# Mutating a nanobody against a Trichomonas vaginalis KilA-N domain protein

The target was the KilA-N domain-containing protein from Trichomonas vaginalis: MEKKLHAKDEVMKAKDKSIQKRIPRSVPKGKEKNYKYMIYTEEMENEEDRDMVMLHLVRRNNKSFYDLAKIYKSDRNWFYRENLPISMTPNEDVKQIVQDTLPQTHYDMKGCTILTFKEDLPLLKEKITEYFDNFKQVE

The starting binder was this nanobody, numbered sequentially along its chain: EVQLVESGGGLVQAGGSLRLSCAASGSIFNIHYMGWYRQAPGKQRVVVASISIEGRARYSNSVKGRFTISRDNAKNTVYLQMNSLKPEDTAVYYCWLLLLSGNQYWGQGTQVTVSS

This is the structural model for those sequences.
């Protein structure tokens, strides 16, 4: 009896965890190459934070990219790639690159944003570029 | 090739102080950061403090206000002044260096033990 009650508790905990957690929508399975990826910048508003920058990580299909066209053409467009393979997980991989490259004191992450220092951007861009360039060779 | 030589670890009573030093030698052009990590038994290695070539310091929340990182650019040496030490500061402390290339280098580690 108690083992059966424990099993029900584990199912309830798993269900609650799934409901409370925002589940990312997976990219449709297949061979479509219609996804674009951009990392764009946002300046900090406070003077004491001017050495920092917010990076926004966005994946869009061709139809939904129009809401970013102004940013894409501006100085806020920090990194851009298109025709991404469906198997690629760029937000998770970019976050991992930041964690592998910098001390934990040099970034904070929330959802699809990364807070980091402006002085770290050149190194991050080099590492992110290397990742995307090595991944795009698919025949 | 880069070498990092640490010194200053040891045994100290809670509330006490220690100063760690680390001298860098070799192909150390284009330093981005120097710093200190620590690893307690059974735990992963975590950052304690870092300092840029311009002297901008960052600290983990667990040591902020108690530890001070500094550097001597002429000697390529980084220091960690550890005050108000607690038993939970007990760890192997590693000197760390990050070049602008993204290459990282580590010292051999120095034991810091804080007794109650």
């Amino acid at each position: 009896m108690e083992k059966k009650l424990h099993a029900k508790d584990e199912v309830m905990k798993a269900k609650d965890k799934s409901i409370q957690k925002r589940i990312p929508r997976s990219v449709p399975k297949g061979k479509e190459k219609n996804y674009k990826y951009m990392i764009y910048t946002e300046e900090m508003e406070n003077e004491e934070d001017r050495d920092m920058v917010m990076l926004h990580l966005v994946r869009r299909n061709n139809k939904s990219f129009y809401d970013l066209a102004k940013i894409y053409k501006s100085d806020r467009n920090w990194f851009y790639r298109e025709n991404l393979p469906i198997s690629m997980t760029p937000n998770e991989d970019v976050k991992q690159i930041v964690q592998d490259t910098l001390p934990q004191t040099h970034y904070d992450m929330k959802g699809c944003t990364i807070l980091t220092f402006k002085e770290d951007l050149p190194l991050l861009k080099e590492k992110i570029t290397e990742y995307f360039d090595n991944f795009k060779q698919v025949e | 090739e880069v070498q990092l030589v640490e010194s200053g670890g040891g045994l100290v009573q809670a509330g006490g102080s220690l100063r760690l030093s680390c001298a860098a030698s070799g192909s150390i052009f284009n330093i981005h950061y120097m710093g200190w990590y620590r690893q307690a038994p059974g735990k992963q290695r975590v950052v304690v403090a870092s300092i840029s070539i311009e002297g901008r310091a960052r600290y983990s929340n667990s040591v902020k206000g108690r530890f001070t990182i500094s550097r001597d650019n002429a000697k390529n040496t980084v220091y960690l002044q550890m005050n108000s030490l607690k038993p939970e500061d007990t760890a192997v402390y590693y000197c760390w260096l990050l070049l602008l290339s993204g290459n990282q280098y580590w010292g051999q580690g120095t034991q810091v033990t804080v007794s109650s």

All structures and outcomes here were computed predictions, and none was checked at the bench.

(1) In terms of predicted binding, Y33H+Q104Y made the binder far inferior to its parent, the starting design. In the parent, Y33 in CDR1 lay against target H106, E119 and D120 and hydrogen bonded to them, while binder Q104 in CDR3 bonded to the backbone of target D100. The variant could not be placed reliably on the target, so its contacts were unknown. The shorter histidine may have fallen short of its partners, or the bulky new tyrosine may have spoiled the backbone bond. Both mutations were dropped.

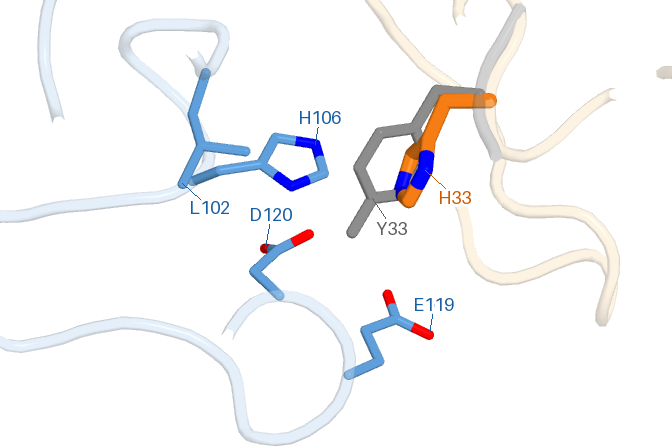
Y33H overlaid on the parent's pose near target L102, H106, E119 and D120, with the old side chain in gray, the new one in orange and target residues in blue. These views use one predicted model apiece and draw its polar contacts as dashes; a bond that most other predictions lack is treated as absent in the text.

(2) S101L+G102Y was evaluated for its effect on binding, and the prediction was strongly unfavorable. Both CDR3 residues had only grazed target L123 and K127, and with larger side chains no convincing binding mode emerged. Perhaps there was little spare room, or the loop needed the flexibility of glycine. The starting design remained the parent.

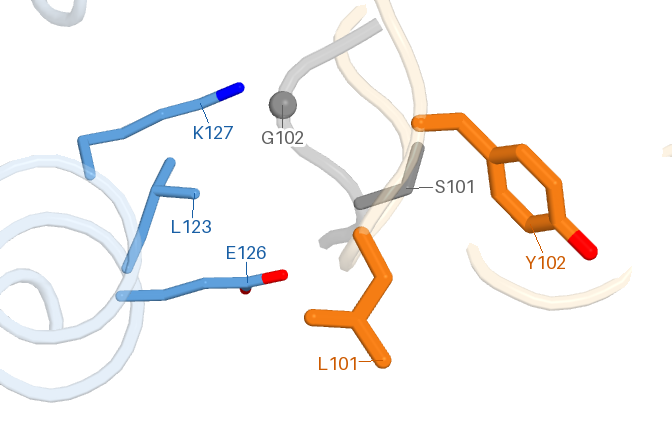
S101L+G102Y overlaid on the parent's pose, beside target L123, E126 and K127.

(3) Our model estimated that S50Q sharply diminished binding. The small serine in CDR2 had hydrogen bonded to target H106, whereas the glutamine variant had no dependable pose. Glutamine can also form hydrogen bonds, but it is considerably longer, which suggested that space at this spot was limited. The mutation was discarded.

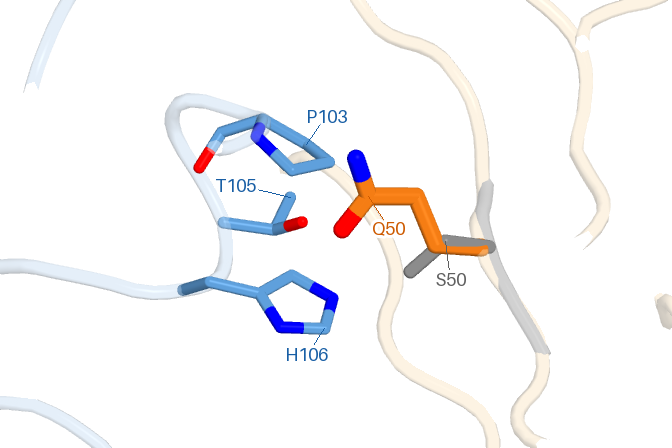
S50Q overlaid on the parent's pose, with target P103, T105 and H106.

(4) S50D+S101T appeared beneficial to predicted binding. Binder D50 kept the hydrogen bond to target H106, settled against that residue and added a bond to target T105, as suits a short side chain with two accepting oxygens. In CDR3, binder T101 made a backbone hydrogen bond with target K127, which the serine had only brushed. Elsewhere, binder R58 gained a salt bridge to target E119, while binder Y33 lost its bond to target H106 and binder R56 its bridge to target D51. Neither mutation could claim the gain alone, and together they made the new parent.

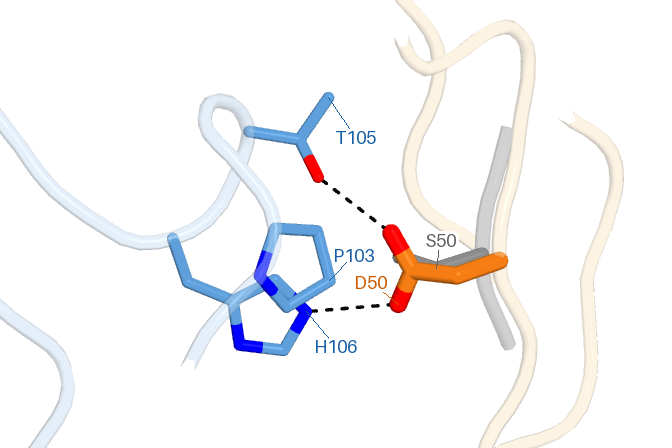
S50D with target P103, T105 and H106.

(5) The predicted affinity of D50E+R56Y, set against the parent, came out far behind. Both positions lay in CDR2, where D50 had bonded to target T105 and H106 and R56 had formed a salt bridge with target E119. The modelled complex was too uncertain to show new contacts. Glutamate kept the charge but added length, recalling S50Q, while tyrosine removed a positive charge beside an acidic partner. Either could have done the damage, and neither was kept.

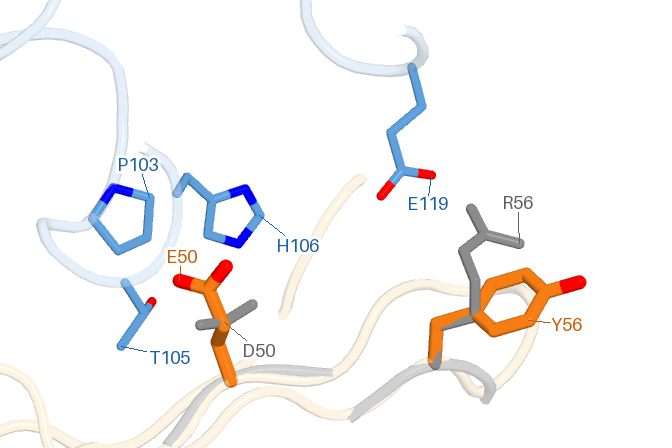
D50E+R56Y overlaid on the parent's pose, near target P103, T105, H106 and E119.

(6) After Y33F+L100V, the computed affinity was much lower. Binder Y33 had rested on target H106 and D120 and hydrogen bonded to E119 and D120, whereas L100 in CDR3 had only skimmed target L123 and E126. The variant found no clear position on the target. Losing the tyrosine hydroxyl was a plausible cause, since a phenylalanine side chain cannot supply such bonds, but a contribution from L100V could not be excluded. The parent stayed.

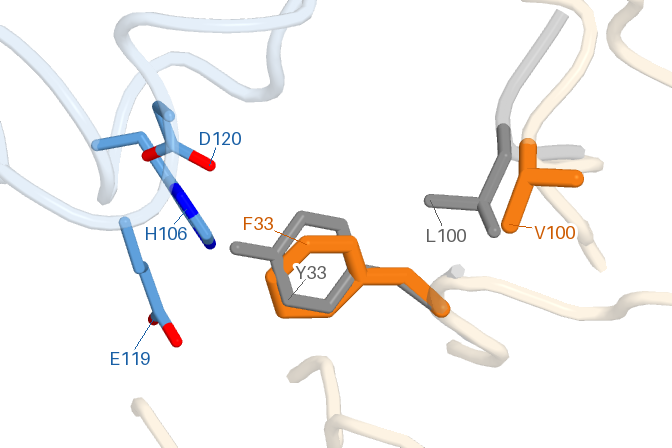
Y33F+L100V overlaid on the parent's pose, with target H106, E119 and D120.

(7) In terms of predicted binding, F29S made the binder superior to the parent. Neither phenylalanine nor serine at this CDR1 position made a lasting contact with the target, so the contacts did not explain the gain. Trading a large aromatic group for a small polar one might have affected the loop that carries binder H32 and Y33, though that was only a guess. F29S was carried forward alongside S50D+S101T.

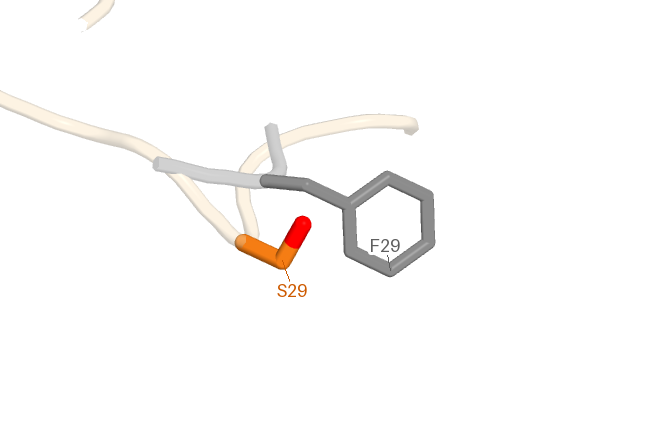
F29S, with no target residue near enough to be drawn.

(8) H32V+Y33N was assessed for its effect on binding, and the computed verdict was heavily unfavorable. In the parent's CDR1, H32 had been in only light contact with target E119, D120 and L123, while Y33 leaned on target H106 and D120 and bonded to E119 and D120. No trustworthy pose was found for the variant. Asparagine is polar but lacks the reach and broad surface of tyrosine, and valine offers no polar group to an acidic patch. The two effects could not be separated, and the pair was dropped.

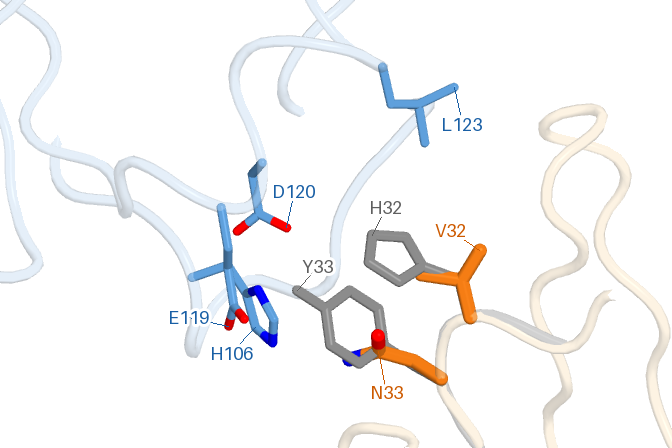
H32V+Y33N overlaid on the parent's pose, near target H106, E119, D120 and L123.

(9) Our model estimated that Y33H on its own greatly weakened binding. Like the tyrosine, the histidine sat against target H106 and hydrogen bonded to target D120. However, it lost the bond to target E119 and the close fit against D120, and binder D50 no longer nestled against H106. An aromatic ring with a hydrogen bond donor was apparently not enough, probably because the donor also had to reach E119. Y33 was retained.

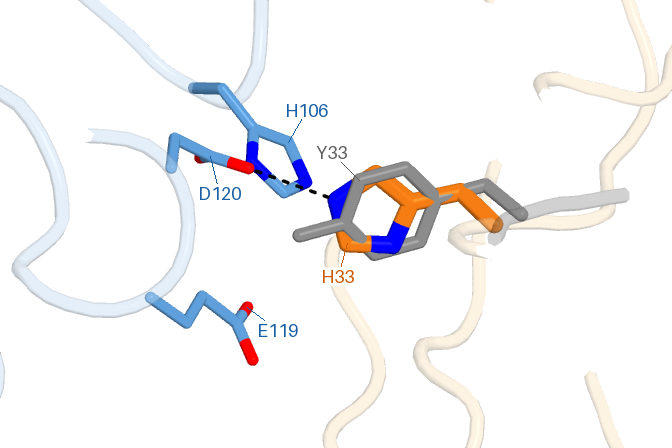
Y33H with target H106, E119 and D120.

(10) R58V+L100R appeared to help binding in the model. In CDR2, R58 had lain across target H106 and F117 and formed a salt bridge with E119. Valine gave up the bridge but fitted against target T105 as well as H106 and F117, whose rings make a reasonable seat for a compact nonpolar group. Binder R100, like the leucine before it, only grazed target L123 and E126, although its charge may have suited this acidic region. Binder H32 now pressed against target E119 and bonded to D120, while binder D50 lost its bond to target T105. The gain belonged to the pair, and both mutations joined the parent.

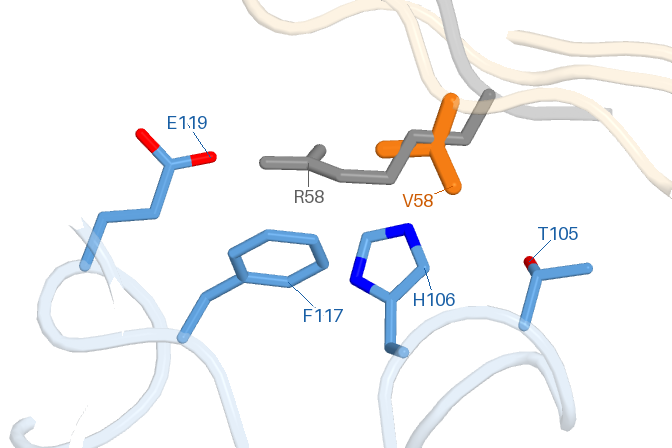
R58V with target T105, H106, F117 and E119.

(11) The expected affinity of D50N+S52T came out far behind that of the parent. In CDR2, D50 had touched and hydrogen bonded to target H106, and S52 had hardly reached target E119. The variant's placement was too doubtful to interpret. Asparagine is about the size of aspartate, so length was an unlikely explanation this time. Replacing the carboxylate with a neutral amide may have mattered, as may the extra methyl group of threonine. Neither mutation was carried forward.

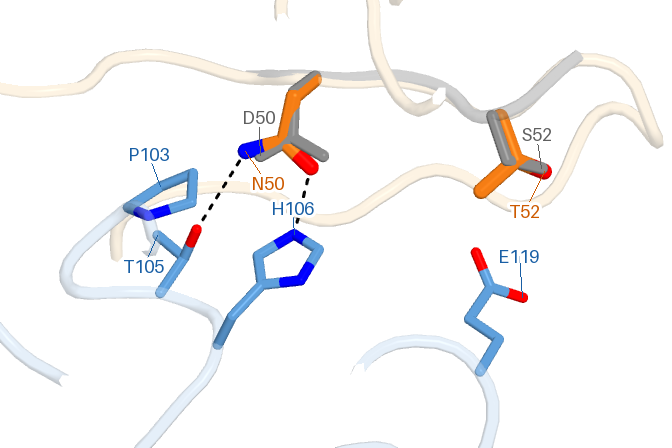
D50N+S52T with target P103, T105, H106 and E119.

(12) After R56L+L98Y, the predicted affinity was far lower. Binder R56 had paired with target E119, and L98 in CDR3 had made a hydrophobic contact with target L123. The model settled on no reliable arrangement for the variant. Leucine at 56 could not form a salt bridge, and tyrosine at 98 may have been too large or too polar for its site. The parent was unchanged.

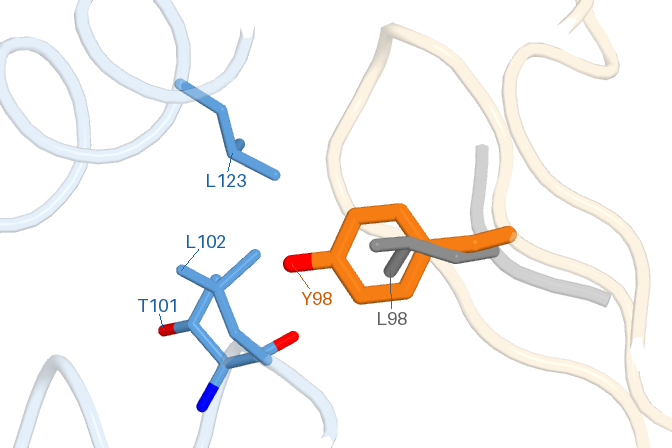
L98Y overlaid on the parent's pose, near target T101, L102 and L123.

(13) In terms of modelled binding, R56K+L98M left the binder far inferior to the parent. Lysine kept the positive charge but changed partners, bridging to target D51 and lying against F117 where arginine had engaged E119. Binder M98 preserved the contact with target L123, but binder H32 lost both its fit against target E119 and its bond to D120. Two conservative swaps thus seemed to loosen the hold on that acidic pair, though the blame could not be divided. Both were discarded.

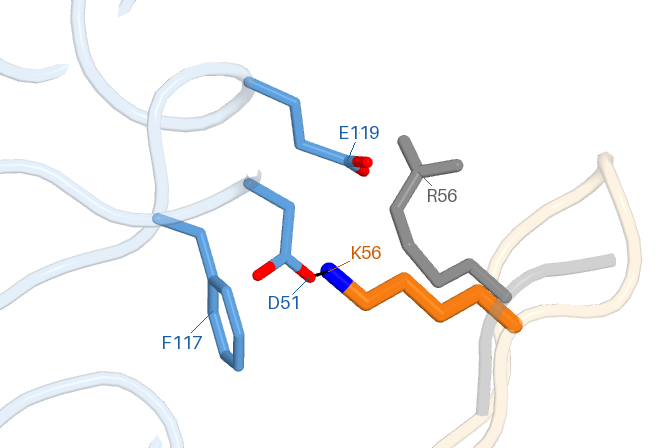
R56K with target D51, F117 and E119.

(14) R56L was evaluated alone for its effect on binding, and the prediction was unfavorable. The binder exchanged its salt bridge to target E119 for a nonpolar contact with target F117, and binder L98 lost its packing against target L123. The new hydrophobic contact apparently did not repay those losses. The drop was smaller than for R56L+L98Y, made from the same parent, which implied that L98Y had added harm of its own. R56 stayed.

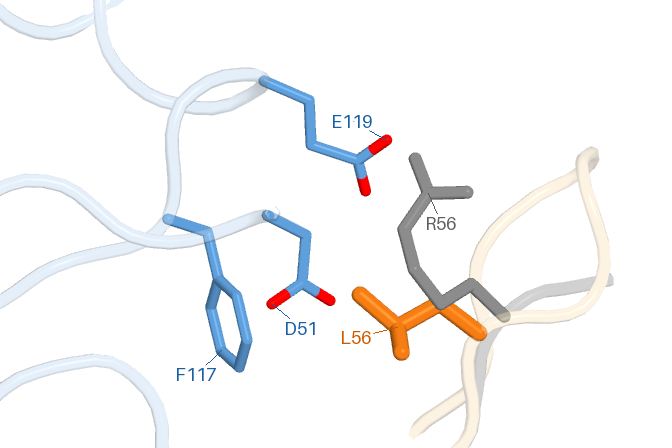
R56L with target D51, F117 and E119.

(15) Our model estimated that Y33R left binding about the same. Tyrosine had lain against target H106, E119 and D120 and hydrogen bonded to both acids. Arginine still rested on H106 and formed a salt bridge with E119, but the D120 contacts disappeared, as did the backbone bond between binder T101 and target K127. With its long reach and flat, charged tip, arginine could engage E119 where histidine had not, which may have offset those losses. With no clear gain, the parent kept Y33.

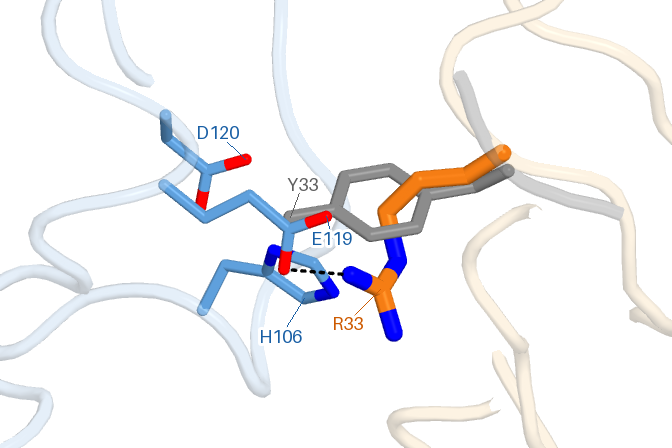
Y33R with target H106, E119 and D120.

The best design overall was variant 10, which carried F29S+S50D+R58V+L100R+S101T. It had a confidently modelled interface and was predicted to bind far better than the starting nanobody.

Its sequence was: EVQLVESGGGLVQAGGSLRLSCAASGSISNIHYMGWYRQAPGKQRVVVADISIEGRAVYSNSVKGRFTISRDNAKNTVYLQMNSLKPEDTAVYYCWLLLRTGNQYWGQGTQVTVSS

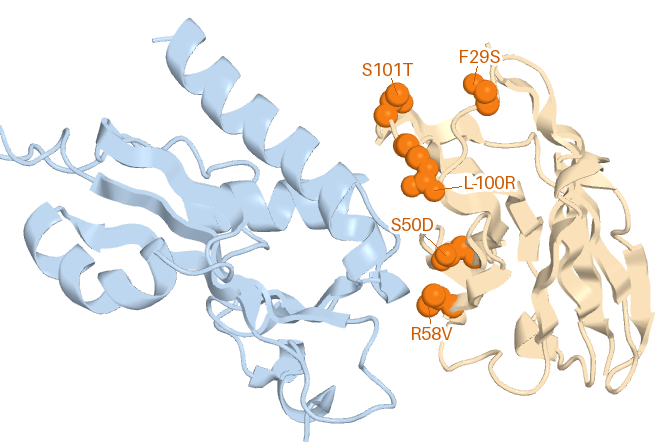
The whole final complex, with the target in pale blue, the binder in pale orange and the side chains that differ from the start as orange spheres.

Above all, the predictions favored a binder that engaged target H106 and the acidic pair E119 and D120. Binder position 33 did best with a long hydrogen bond donor that could lie on H106 and still reach E119, either tyrosine or arginine. Position 56 favored arginine, bridging to E119, and binder H32 added a bond to D120. At position 50, the favored designs had a short polar residue bonding to H106, with aspartate in the best of them.

Nonpolar contacts surrounded this polar center. Binder V58 sat on target T105, H106 and F117, binder L98 on target L123, and binder V47 and W96, which were never varied, on target P103. In CDR3, binder T101 and Q104 added backbone hydrogen bonds with target K127 and D100, respectively. Away from the contacts, serine was preferred to phenylalanine at binder position 29. The support for binder D50 with T101, and for V58 with R100, applied only to those pairs.

The predictions argued most directly against histidine at binder position 33, glutamine at 50 and leucine at 56. More tentatively, since the evidence came from paired mutations, they also discouraged phenylalanine or asparagine at 33, glutamate or asparagine at 50, lysine or tyrosine at 56, and bulky replacements at CDR3 positions 98, 101 and 102.